A histidine sits on a strand of this cold-shock protein from Alphaproteobacteria, forming an aromatic patch with a phenylalanine and a tyrosine. The binder facing it is an antibody Fv, numbered sequentially along each chain. All structures here are computed, and every effect on binding is estimated from those models rather than measured.

Target sequence: MAMGTVKWFNPTKGYGFIKPDDGGPDVFVHISAVEKAGHDNLAEGARISYEPKSGRSGKVSAEDLRIE

Starting design: VH: QVQLVQSGAEVKKPGASVKVSCKGSGYNFPGSTIHWVRQAPGQRLEWIGEIFALMTYTKYNQKFKGRVTLTVDISASTAYMELSSLRSEDTAVYYCARIELRRGQDIWGQGTLVTVSS VL: DVVMTQSPLSLPVTPGEPASISCRSSQSLMYSNGKNGLNWYLQKPGQSPQLLIYGASNRASGVPDRFSGSGSGTDFTLKISRVEAEDVGVYYCMQDLHQPWTFGQGTKVEIK

The patch consists of target His30, Phe28 and Tyr15. In the starting model, heavy-chain Thr33, Phe52, Met55 and Tyr57 cover it, while heavy-chain Arg102 pairs with target Glu35. The light chain's CDR-L1 loop meets target Gly38, His39 and Asp40. Each trial is built on, and compared with, the best design so far, called the template.

What does heavy-chain Tyr57Phe do to the starting design? The variant is predicted to bind far worse. In CDR-H2, the tyrosine rests against target Phe28, His30 and Ser61 and hydrogen-bonds to target Glu63. Phenylalanine lacks the hydroxyl for that bond, a plausible cause, though the new complex is too uncertain for its contacts to be read.

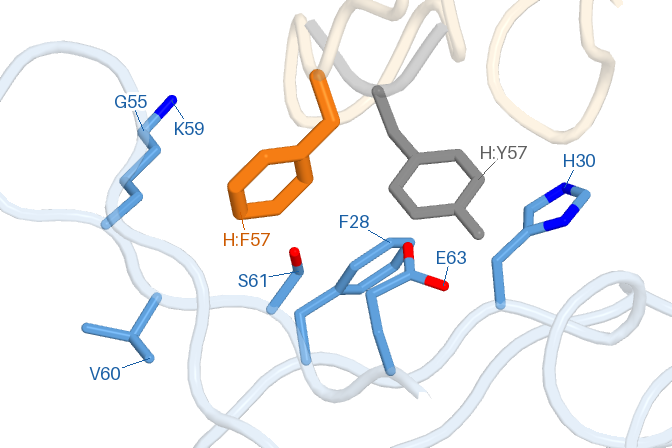
Heavy-chain Tyr57Phe, with the old side chain gray, the new one orange, and target residues including Phe28, His30 and Glu63 blue. Throughout, dashed lines are the polar contacts of just the one model drawn; the text follows the consensus of the predictions, so the two can differ.

How does heavy-chain Gly31Asp + light-chain Tyr31Ile fare? This pair is predicted to bind better and becomes the template. The CDR-H1 glycine only grazes target Lys13 and Tyr15, whereas aspartate lies against both and forms a salt bridge with the lysine. In the light chain, isoleucine trades tyrosine's contacts with target Glu35 and His39 for one with Gly38, keeping Asp40, and light-chain Leu97 now meets Glu35. The new charge pair may help, but neither mutation can be credited alone.

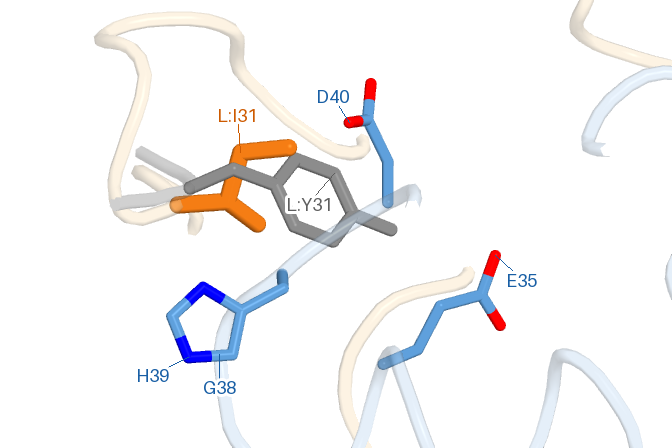
Light-chain Tyr31Ile beside target Glu35, Gly38, His39 and Asp40.

What follows from heavy-chain Thr33Ser? Predicted binding is far worse. Serine keeps threonine's hydrogen bond to target His30 but, lacking the methyl group, no longer nestles against it. Heavy-chain Glu50 and light-chain Gln99 also lose their hydrogen bonds to target Ser32, so the methyl may help hold the surrounding polar groups in register.

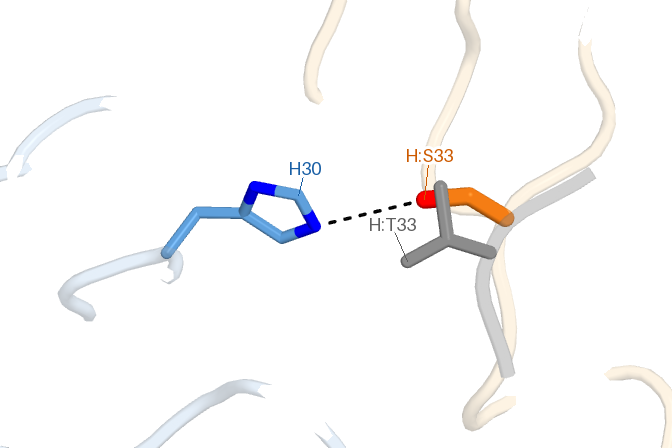
Heavy-chain Thr33Ser next to target His30.

And what of heavy-chain Asp31Tyr + Thr58Gln? The design is predicted to bind worse. Tyrosine still touches target Lys13 and Tyr15 but has no charge for the salt bridge, and position 58 makes no lasting contact before or after. The missing charge pair is a likely cost, although the second mutation may contribute.

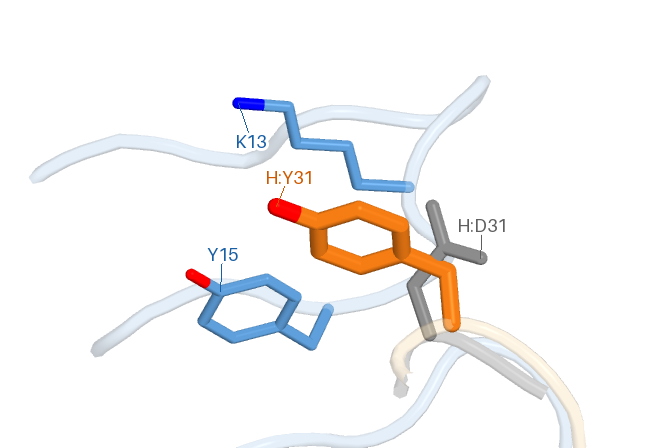
Heavy-chain Asp31Tyr with target Lys13 and Tyr15, the old binder overlaid on the new pose.

What happens with heavy-chain Tyr57Phe + light-chain Leu97Glu? Together they are predicted to bind far worse. The antibody shifts, and the phenylalanine keeps target Phe28 but loses His30 and the bond to Glu63. The new glutamate gives up leucine's contact with target Glu35, perhaps through repulsion, and heavy-chain Arg102 loses its salt bridge to that same residue.

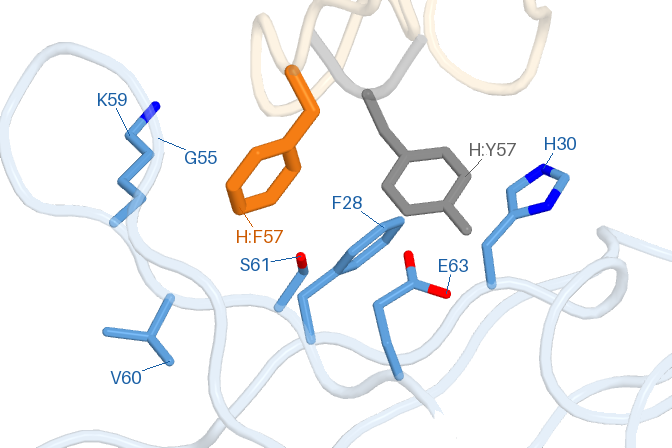
Heavy-chain Tyr57Phe among target residues including Phe28, His30, Lys59 and Glu63.

Where does heavy-chain Thr56Asp lead? Predicted binding is about the same, so the template stays. Threonine merely brushes target Ser57, while aspartate settles against it and forms a salt bridge with target Arg56. An exposed charge pair may do little more than repay the cost of shedding water.

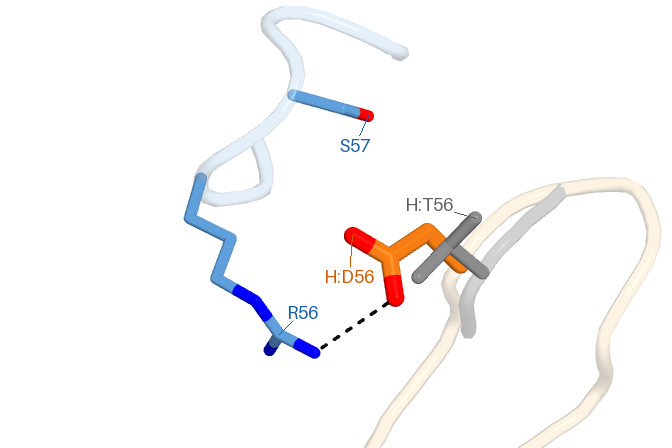
Heavy-chain Thr56Asp near target Arg56 and Ser57.

How does the complex respond to heavy-chain Glu100Asp? The antibody is predicted to bind far worse. Neither side chain at this CDR-H3 position touches the target steadily, yet the antibody moves, losing contacts that include the bond from heavy-chain Glu50 to target Ser32. Direct contacts do not explain this, though the shorter side chain might alter the loop's shape.

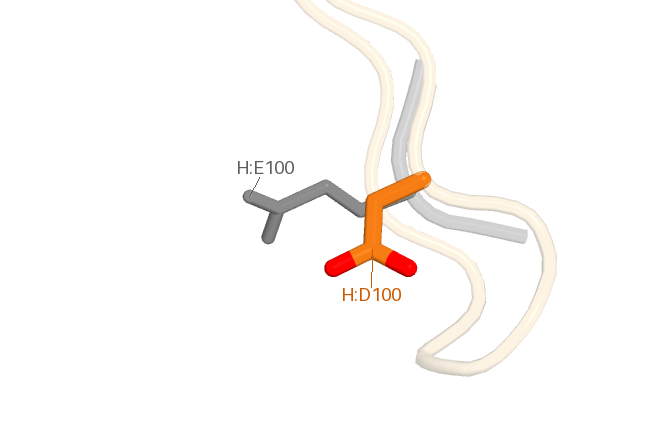
Heavy-chain Glu100Asp, the old binder overlaid on the new pose, with no target residue near enough to draw.

What comes of heavy-chain Met55Ile? Binding is predicted to be far worse. Methionine reaches both target Phe28 and target Lys59, but isoleucine keeps only Phe28. Both side chains are hydrophobic, so the difference probably lies in methionine's length and flexibility.

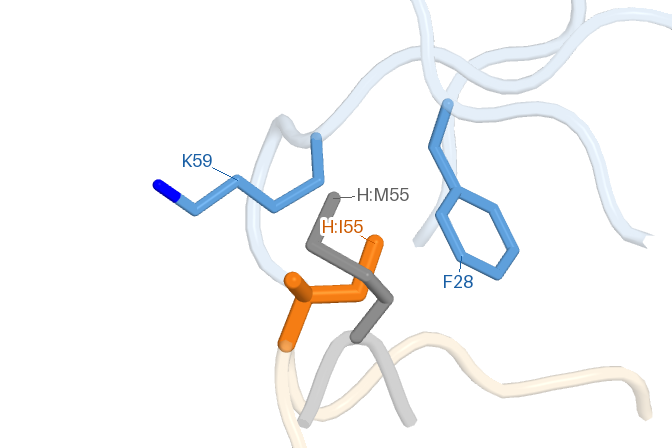
Heavy-chain Met55Ile with target Phe28 and Lys59.

Which way does heavy-chain Glu100Arg + light-chain Leu97Val go? It is predicted to bind worse. Unlike glutamate, arginine reaches target Thr12 and hydrogen-bonds to its backbone. However, the smaller valine nearly lets go of target Glu35, which also loses its salt bridge with heavy-chain Arg102. Those losses seem to outweigh the gain, though the two mutations cannot be separated.

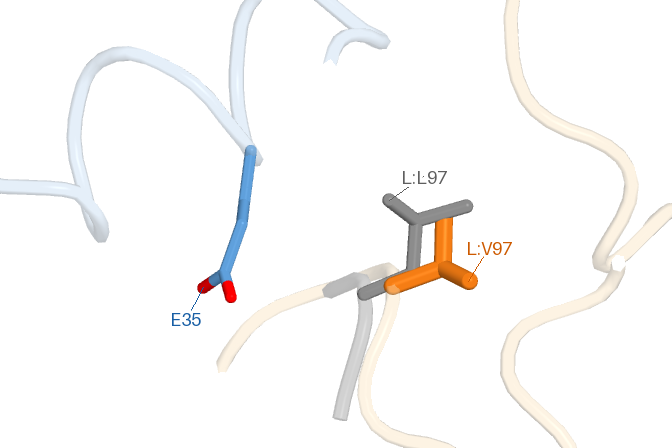
Light-chain Leu97Val beside target Glu35.

What about heavy-chain Met55Val? This variant is predicted to bind far worse. Valine, like isoleucine, holds target Phe28 and misses target Lys59, and in both cases light-chain Gln99 loses its bond to target Ser32. Two branched replacements now suggest that this position needs reach.

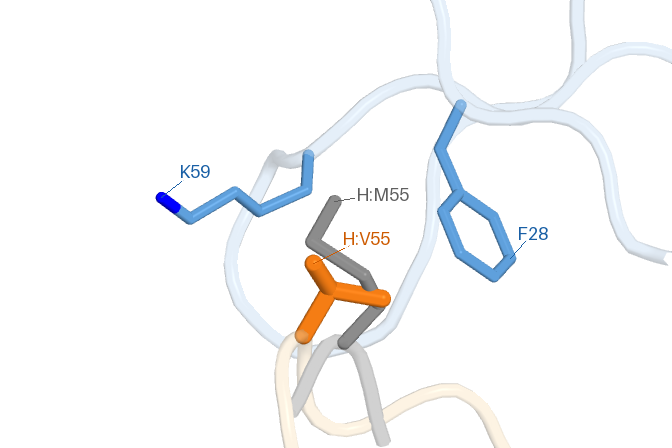
Heavy-chain Met55Val with target Phe28 and Lys59.

What is the effect of light-chain Asp96Ser? The design is predicted to bind better, and the mutation is carried forward. Both residues at this CDR-L3 position only skim target Glu35, but aspartate puts one negative charge near another, and neutral serine probably relieves the repulsion. Light-chain Ile31 also gains contact with target His39, although that contact appears with heavy-chain Thr56Asp too, without evident benefit.

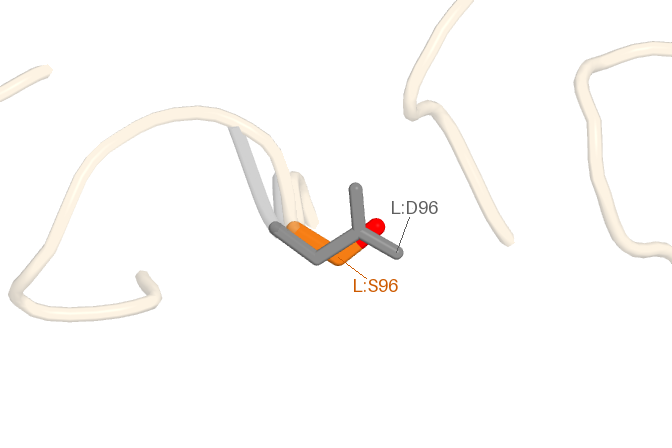
Light-chain Asp96Ser, with no target residue close enough to be shown.

How does heavy-chain Arg103Ser compare with this template? It is predicted to bind better and takes over as the template. Serine gives up most of arginine's contact with target Thr12, while heavy-chain Glu100 gains a salt bridge to target Lys13. Removing a positive charge from CDR-H3 may leave the glutamate freer to pair with the target.

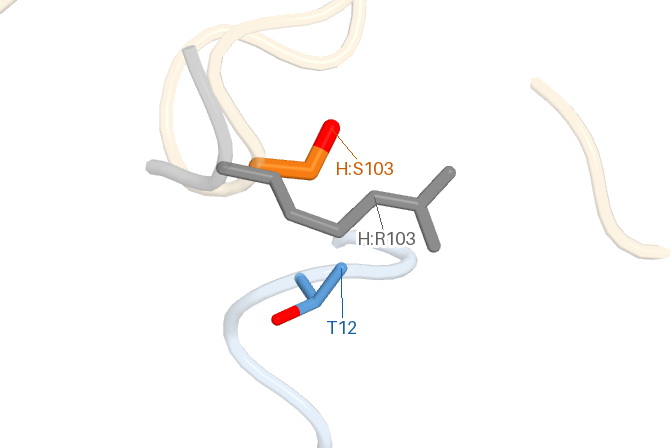
Heavy-chain Arg103Ser next to target Thr12.

What should we expect of heavy-chain Phe52Leu + light-chain Leu97Tyr? The pair is predicted to bind far worse. Phenylalanine spans target Tyr15, Phe28 and His30, whereas leucine misses the histidine, and heavy-chain Thr33 stops pressing against it too. The light-chain tyrosine preserves the contact with target Glu35, so suspicion falls mainly on the lost ring at position 52.

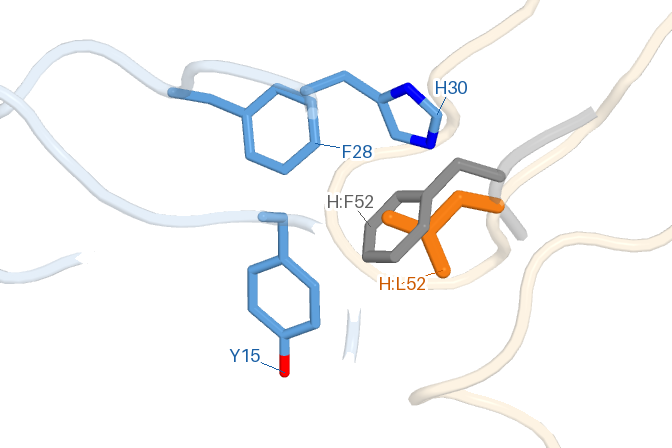
Heavy-chain Phe52Leu facing target Tyr15, Phe28 and His30.

What does heavy-chain Glu50Pro + light-chain Leu97Val bring? Predicted binding is worse. Proline cannot make glutamate's hydrogen bond to target Ser32, and valine again hardly reaches target Glu35. The salt bridge from heavy-chain Glu100 to target Lys13 also disappears. Either mutation could be responsible.

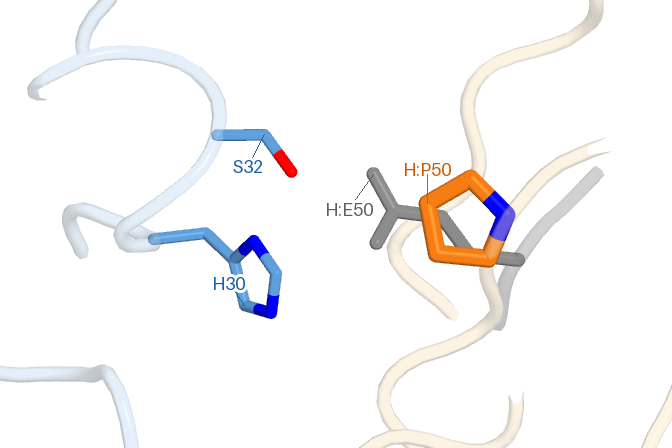
Heavy-chain Glu50Pro near target His30 and Ser32.

How does heavy-chain Asp31Asn + light-chain Asn33Gln turn out? This design is predicted to bind far worse. The heavy-chain asparagine stays against target Tyr15 but loses the salt bridge to Lys13. The light-chain glutamine, one carbon longer than its predecessor, loses the hydrogen bond to target Asp40. Charge at one site and length at the other may both matter.

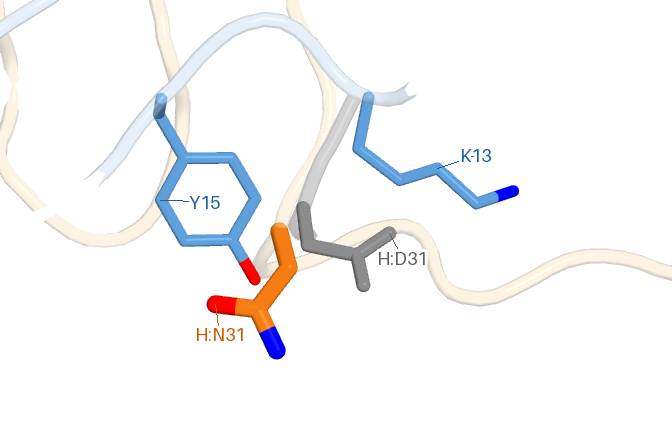
Heavy-chain Asp31Asn with target Lys13 and Tyr15.

And if the mutations are heavy-chain Thr58Asp + light-chain Ile31Ser? Binding is predicted to be far worse. In the template, the threonine has no stable target contact, while the isoleucine lies along target Gly38, His39 and Asp40. Serine would offer that loop less surface, but without a reliable model of the variant this remains conjecture.

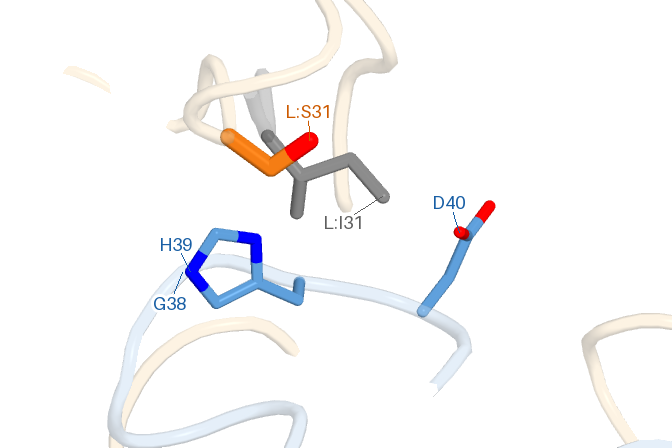
Light-chain Ile31Ser beside target Gly38, His39 and Asp40.

What happens with heavy-chain Phe52Tyr? The antibody is predicted to bind far worse. The ring still meets target Tyr15, Phe28 and His30, so its own contacts offer no explanation. Elsewhere, heavy-chain Glu100 parts from target Lys13 and light-chain Ser32 loses a hydrogen bond to target Gly38, hinting that accommodating the hydroxyl disturbs the wider fit.

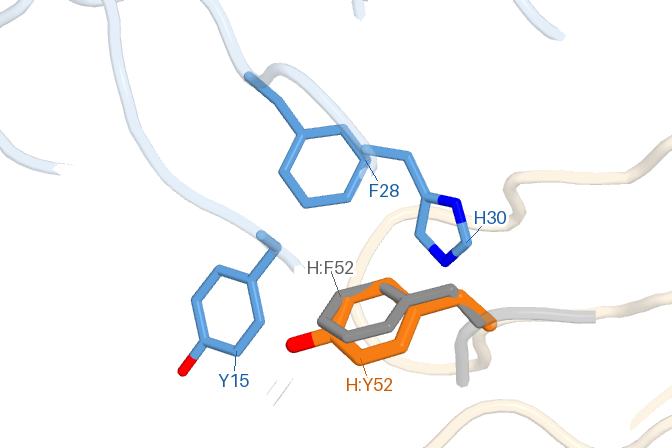
Heavy-chain Phe52Tyr facing target Tyr15, Phe28 and His30.

Where does heavy-chain Glu50Ile + Arg102Tyr leave the design? It is predicted to bind far worse. Isoleucine cannot hydrogen-bond to target Ser32 as glutamate does. Tyrosine leaves arginine's contact with target Pro11 for target Ile31 and Asp40, and replaces the salt bridge to Glu35 with a hydrogen bond. The new packing apparently fails to make up for the polar losses.

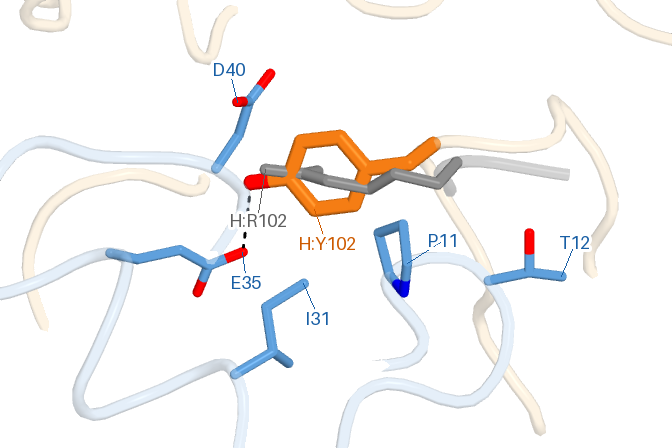
Heavy-chain Arg102Tyr among target Pro11, Thr12, Ile31, Glu35 and Asp40.

The best design overall carries heavy-chain Gly31Asp + Arg103Ser and light-chain Tyr31Ile + Asp96Ser, and it is predicted to bind far better than the start.

Final design: VH: QVQLVQSGAEVKKPGASVKVSCKGSGYNFPDSTIHWVRQAPGQRLEWIGEIFALMTYTKYNQKFKGRVTLTVDISASTAYMELSSLRSEDTAVYYCARIELRSGQDIWGQGTLVTVSS VL: DVVMTQSPLSLPVTPGEPASISCRSSQSLMISNGKNGLNWYLQKPGQSPQLLIYGASNRASGVPDRFSGSGSGTDFTLKISRVEAEDVGVYYCMQSLHQPWTFGQGTKVEIK

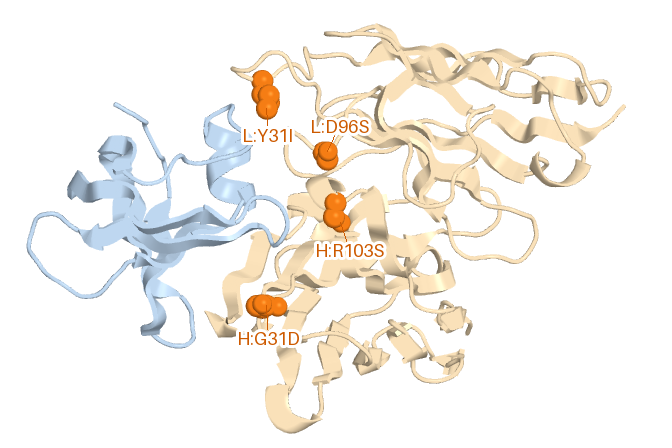
The whole final complex, with the target pale blue, the binder pale orange, and side chains that differ from the start as orange spheres.

So what does this target want from a binder? Over its aromatic patch, the predictions favor a precise set of heavy-chain side chains: threonine with its methyl at 33, a plain phenyl ring at 52, long and flexible methionine at 55, and tyrosine with its hydroxyl at 57.

Around the patch, they favor complementary charges, with heavy-chain Asp31 and Glu100 facing target Lys13, heavy-chain Arg102 facing target Glu35, and small, neutral serines at heavy-chain 103 and light-chain 96. They also favor keeping heavy-chain Glu50 and light-chain Asn33 for hydrogen bonds, and light-chain Ile31 and Leu97 for packing. The evidence for those four, as for heavy-chain Asp31 and Arg102, comes only from paired mutations.

The models argue against placing acids near target Glu35, shortening heavy-chain Glu100, or assuming that a similar side chain will do over the aromatic patch, where a single methyl or hydroxyl makes a large difference to predicted binding.